Substitutions in a nanobody against a VRR-NUC domain-containing protein

The target was a VRR-NUC domain-containing protein from Caudoviricetes: MATVGRLTPGPRWILWSKKMTATNTKKTRRSEHVEQREFVSWFRKTFDGVRIFAIPNGEARSKSVGLRLAAEGVSKGVPDLFVPEWLWWCEMKQADGGTVSKEQKDWHEYLRWCGYNVSVCHGIEEAQEEARRLYAARHP

The starting nanobody, numbered sequentially along its chain, was: QVQLVESGGGLVQPGGRLRLSCAASGFTYEIYRMQWYRQSPGTERELVAAIGESGKYTDYGDSVKGRFTISRDNAKTTVYLEMNSLKPEDTATYYCSAIDPDGTYWGRGTQVTVSS

Co-folded model of the target and the binder:
Amino acid sequence: MATVGRLTPGPRWILWSKKMTATNTKKTRRSEHVEQREFVSWFRKTFDGVRIFAIPNGEARSKSVGLRLAAEGVSKGVPDLFVPEWLWWCEMKQADGGTVSKEQKDWHEYLRWCGYNVSVCHGIEEAQEEARRLYAARHP
Amino acid sequence: QVQLVESGGGLVQPGGRLRLSCAASGFTYEIYRMQWYRQSPGTERELVAAIGESGKYTDYGDSVKGRFTISRDNAKTTVYLEMNSLKPEDTATYYCSAIDPDGTYWGRGTQVTVSS
């Protein structure tokens, strides 16, 4: 019997993304790494005691290291960040122009089916708004 | 305005078949999951079948496995429940449900009655 993931969600990431995109109209290109680093730092400072960790996907690696990690279970397309207490997977993208790969879309669908919250956040501001929404939903 | 409209219910003899439909309209977000629940008087609603956003993932209640099939037409945002080999125990109000980023939505239900 399927349960639970029915209490979704779900951020209105499409509408939320459109608002964030509209306010960020300049061609300023911060890497996803910078956005993620700043978000993680902010998150840990803001939600003391709530754990967040990264899935190290897409790091440049030698072929032999890459093959070993794949054999050990590293999977292409897994979202960048996980917050276990909130059952939340967060995919970080550049504030402008970031796209979701086919592998990422497949993982997002699977994780939502399993009952996790999954968000695609274009830049730190979207990620912060999503985190605040999820926090508020847990503390009405 | 979000709306889920069920159709296809009715009276059928044991061993018969029915096809339920649920048309979703007014959703601004992608619907992650569509599902059928059923409820008889005096009981809790129970999951009958569920289908994910692409149709790739499905789940079924134990009592309907092999007899019922859920499917989804993503272009029309419609979910179907093919019910075969119907039994009196399948008599219930069947509810369509959909989940999107904003929450869980329910239809008004359609009655299925399997006589004797």

All structures and effects on binding were a model's predictions, presumably reasonable but not measured.

The first mutant was Y32P/P101L. Y32 in CDR1 had rested against target R112, while P101 in CDR3 had no stable contact. The mutant was predicted to underperform the starting design, which remained the baseline. No reliable pose emerged, but proline may have removed the R112 contact or distorted CDR1.

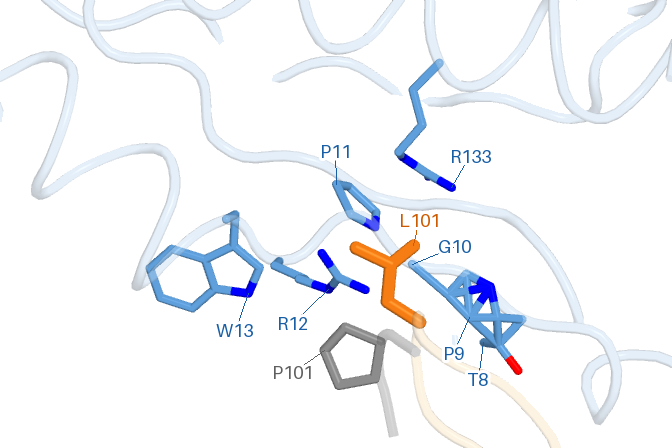
P101L is overlaid on the earlier pose near target R12, W13 and R133, with the old side chain gray, the new one orange and target residues blue. In every panel, a dashed line is a polar contact in that particular model; a bond that most other predictions lack is treated as absent in the text.

G52S/S54T changed CDR2, where G52 had grazed target W113 and S54 had hydrogen-bonded to target E109. Predicted affinity stood above the baseline's, and both substitutions were kept. In a different pose, S52 hydrogen-bonded to E109 and lay against it and W113, while T54 retained the hydrogen bonds and added packing on E109. Both small hydroxyl side chains probably improved the fit to this target helix.

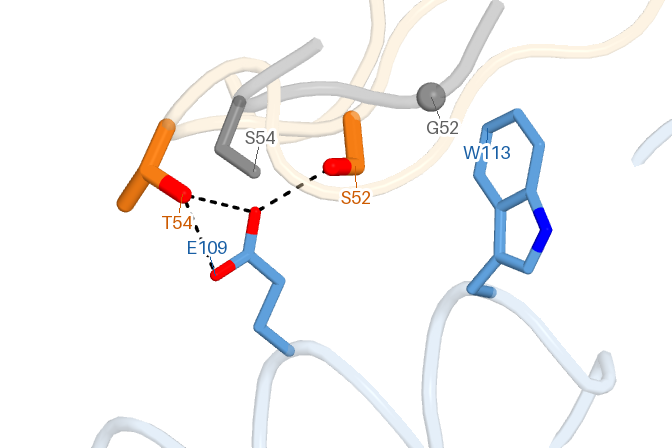
G52S/S54T is shown with target E109 and W113.

Y32E/P101R replaced a tyrosine that now hydrogen-bonded to and leaned on target R112, and a proline still without a partner. Modelled binding rose, making this the baseline. E32 formed a salt bridge with R112. R101 formed one with target E130 and, despite their like charges, met target R133 through packing and a backbone hydrogen bond. As the pose shifted, binder R33 reached target W113 and binder E53 lost its packing on target E109. The new charge pairs plausibly drove the gain.

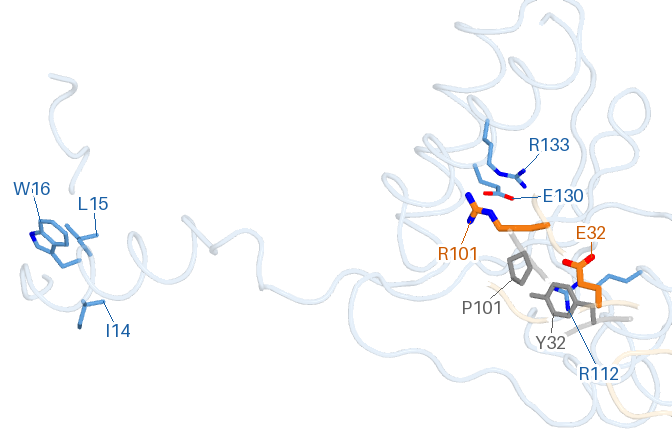
Y32E/P101R is shown with target R112, E130 and R133.

In G55S/Y57G, the CDR2 residues replaced were G55, which had brushed target E109, and Y57, which had lain across target E109, Y110 and W113. The model suggested far lower affinity, and the baseline stood. The binder could not be placed confidently; losing the ring probably removed important packing.

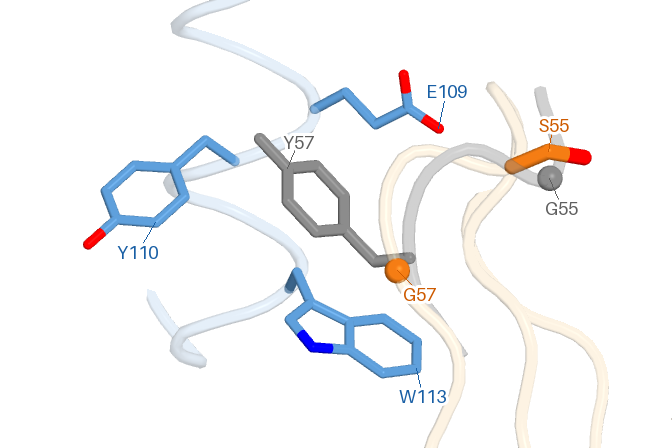
G55S/Y57G is overlaid on the earlier pose beside target E109, Y110 and W113.

K56R/Y57I altered the same tyrosine and K56, which had only skimmed target D106 and E109. It was the weaker predicted binder and was dropped. R56 made a salt bridge with D106, but I57 reached only target E109 and W113. The charge pair apparently could not offset losing the ring and its contact with target Y110.

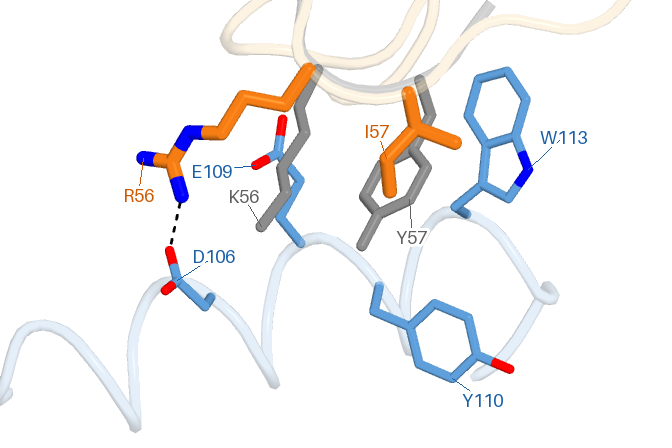
K56R/Y57I is shown with target D106, E109, Y110 and W113.

S52P/Y57H replaced two residues that had both contacted target E109 and W113. The mutant was predicted to fall far short of the baseline and was discarded. It had no dependable pose. Proline lacks serine's hydroxyl and may have strained CDR2, although histidine could also have contributed.

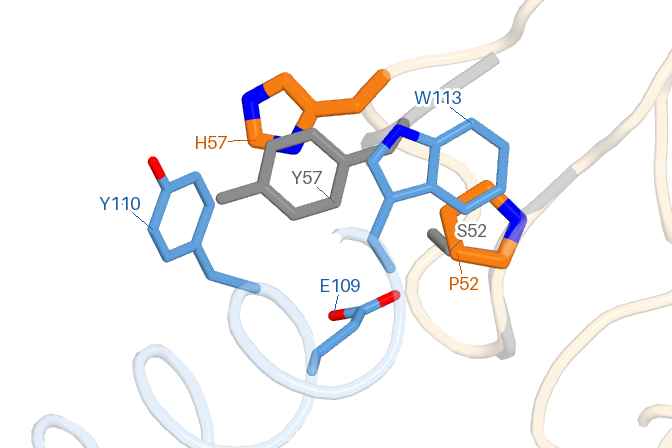
S52P/Y57H is overlaid on the earlier pose beside target E109, Y110 and W113.

E53Y/T54K changed two CDR2 residues that had made backbone hydrogen bonds to target E109. Computed affinity stood far below that of the baseline, which was retained. Y53 hardly reached E109, and K54 kept its backbone bond and packing but lost threonine's other hydrogen bond. The larger side chains likely disrupted the network around E109.

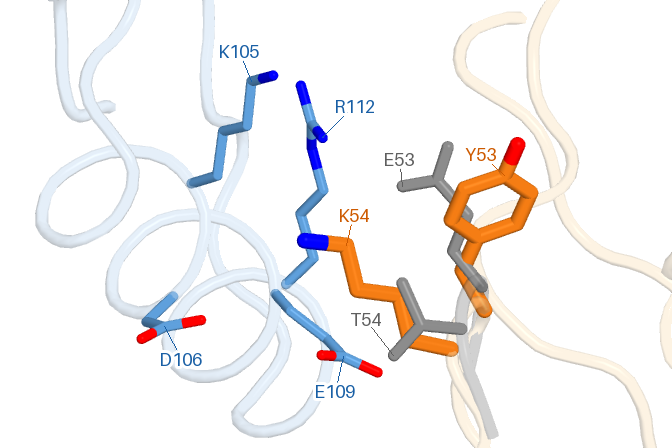
E53Y/T54K is shown with target K105, D106, E109 and R112.

G55P/Y57H exchanged the glycine near target E109 and the tyrosine spanning target E109, Y110 and W113. Modelled binding dropped sharply, and neither substitution was kept. In a shifted pose, H57 touched all three residues and binder K56 gained contacts with E109, so the contacts did not explain the loss. Proline may have constrained the turn, or histidine may have packed less well.

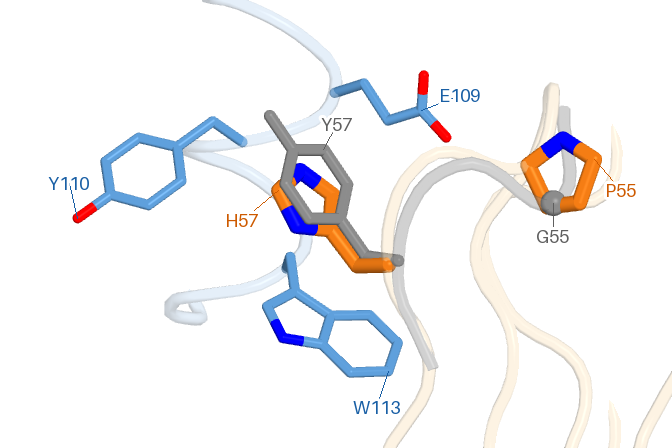
G55P/Y57H is shown with target E109, Y110 and W113, the old binder overlaid on the new pose.

E32P/Y57M paired another change at that tyrosine with replacement of the glutamate bridging to target R112. The model put affinity far lower than before, leaving the baseline unchanged. M57 kept the tyrosine's partners, but P32 had no stable contact, and binder R101 lost its backbone bond to target R133 as the pose moved. A distorted CDR1 and the missing ring were both plausible causes.

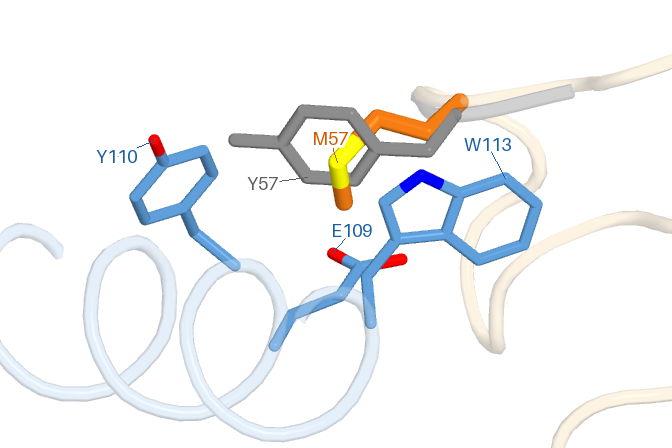
Y57M is shown with target E109, Y110 and W113, the old binder overlaid on the new pose.

S52G/Y57F removed the serine side chain bonded to target E109 and the hydroxyl of Y57. This mutant was predicted to be the weaker binder and was set aside. The pose shifted, with F57 still against target E109, Y110 and W113, but G52 barely reaching E109 and W113. The lost serine contacts were the likelier cause, though a role for the tyrosine hydroxyl was not excluded.

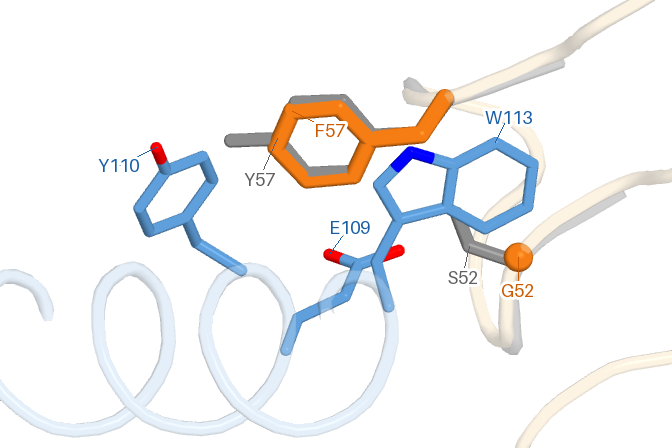
S52G/Y57F is shown with target E109, Y110 and W113.

T58M/R101P replaced T58 in CDR2, at the edge of target W113, and the arginine engaging target E130 and R133. It underperformed the baseline in the prediction and was dropped. In a different pose, M58 remained peripheral and P101 merely brushed target I14. Losing the arginine's contacts probably accounted for the decline.

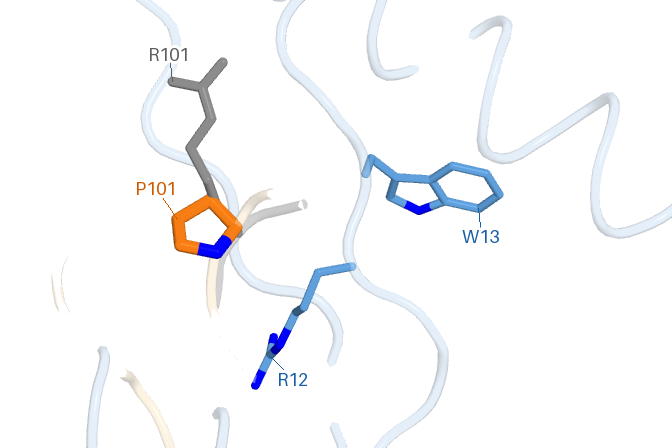
R101P is shown with target R12 and W13, the old binder overlaid on the new pose.

E32Y/R33T changed the CDR1 residues touching target R112 and W113, respectively. Predicted affinity stood about level with that of the baseline, which was retained. After a pose shift, Y32 rested on R112 without a salt bridge, and T33 scarcely met W113. Both lost interactions thus seemed dispensable, hinting that P101R had mattered more in Y32E/P101R.

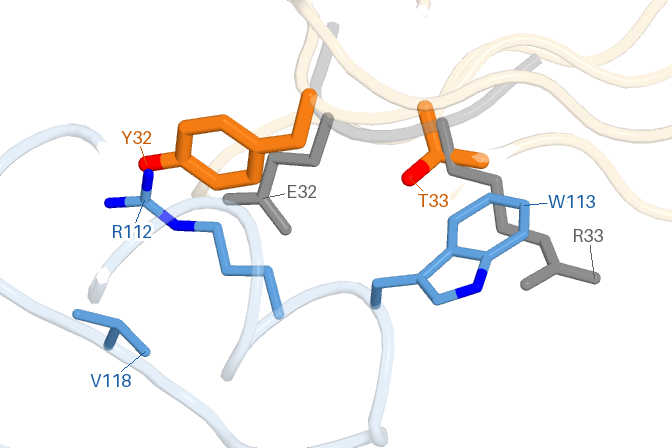
E32Y/R33T is shown with target R112, W113 and V118.

E30L/T104I altered a CDR1 and a CDR3 residue, neither in steady contact with the target. Modelled binding rose, and the mutant became the baseline. L30 settled against target R112, while I104 still had no stable partner. The shifted pose also pressed binder E53 against target E109 despite their like charges. Leucine may have helped by covering the nonpolar stem of R112, but its effect was not isolated.

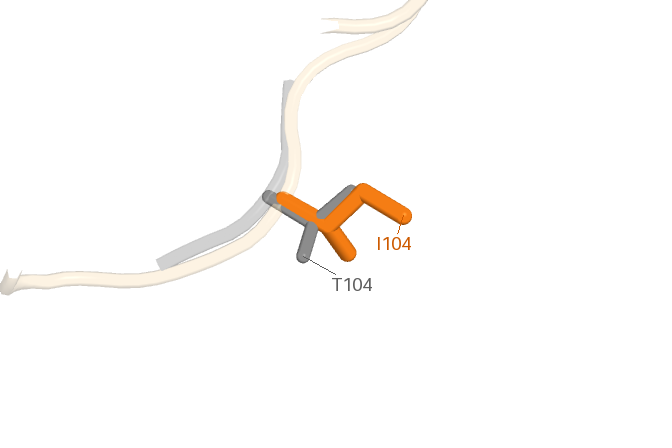
T104I is shown with no target residue close enough to draw.

R33F/S52N replaced two residues lying against target W113, the serine also bonding to target E109. The model suggested much lower affinity, and the baseline stood. F33 contacted target R112 and W113, but N52 kept only W113. As the pose moved, binder E53 traded its backbone bond and packing with E109 for a salt bridge to R112, and binder L30 left R112. The loosened hold on E109 likely outweighed the new contacts.

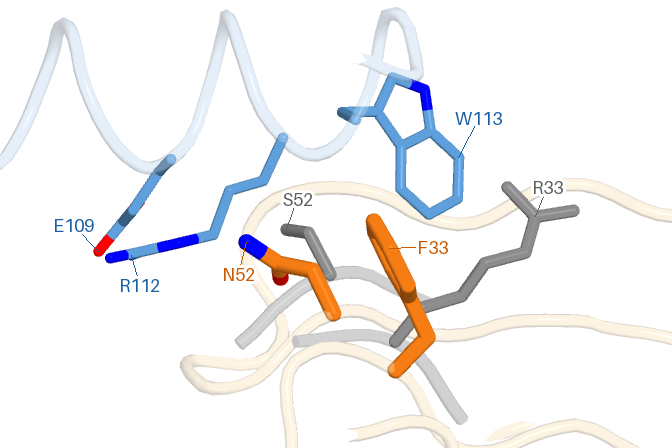
R33F/S52N is shown with target E109, R112 and W113.

A50I/E53H changed CDR2 residues that had touched target W113 and E109, respectively. It was the weaker predicted binder and was not kept. In a shifted pose, I50 still met W113, while H53 kept the backbone bond to E109 but lost the packing. That loss, or crowding by isoleucine, may have outweighed any relief of charge repulsion.

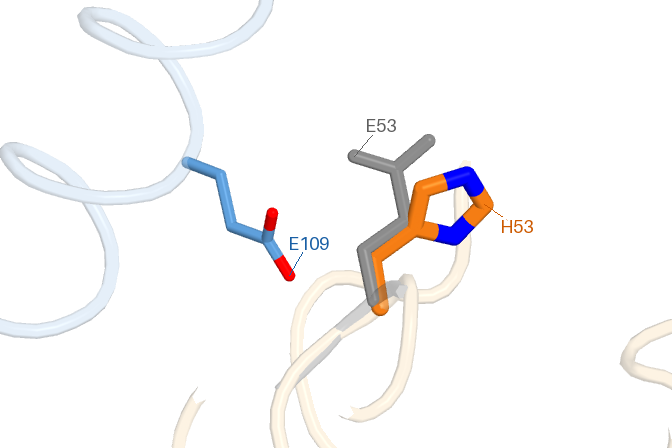
E53H is shown with target E109, the old binder overlaid on the new pose.

E32Y/R101K replaced the residues bridging to target R112 and E130. The mutant was predicted to underperform the baseline and was dropped. Y32 retained only packing, whereas K101 reproduced arginine's contacts. However, the pose shifted, separating binder L30 from R112 and breaking a salt bridge between binder D102 and target R133. Because E32Y had been tolerated alongside R33T, lysine may have positioned CDR3 less well.

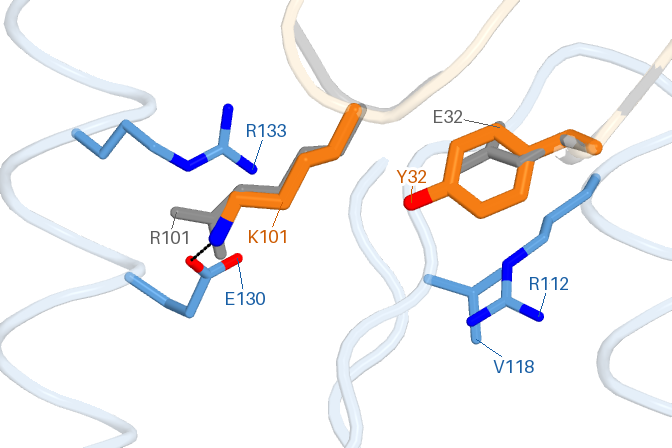
E32Y/R101K is shown with target R112, V118, E130 and R133.

The best design, E30L/Y32E/G52S/S54T/P101R/T104I, had a confidently modelled interface and was predicted to bind far better than the start: QVQLVESGGGLVQPGGRLRLSCAASGFTYLIERMQWYRQSPGTERELVAAISETGKYTDYGDSVKGRFTISRDNAKTTVYLEMNSLKPEDTATYYCSAIDRDGIYWGRGTQVTVSS

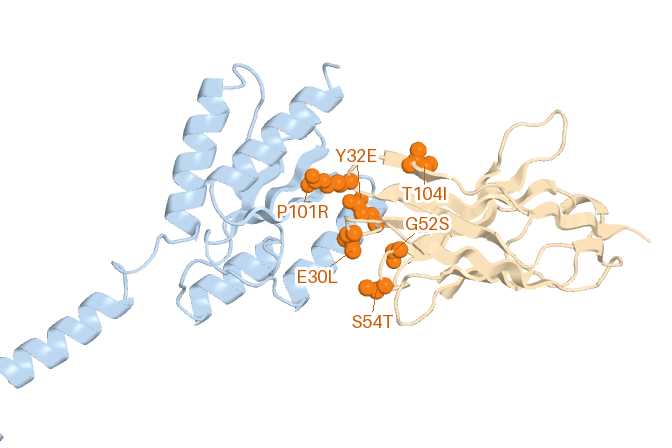
The final complex is shown with the target pale blue, the binder pale orange and side chains differing from the start as orange spheres.

Overall, the predictions favored a CDR2 fitted closely to target E109, Y110 and W113, with small hydroxyl residues at binder positions 52 and 54 and tyrosine at 57, supported by A50, E53, D59 and a K56 salt bridge to target D106. They also favored binder R101 and D102 opposite target E130 and R133, and nonpolar L30 against target R112, with glutamate or possibly tyrosine at 32. Every mutant that replaced Y57, introduced proline or weakened hydrogen bonding to target E109 fared worse, although substitutions always came in pairs, so individual contributions remained inferences.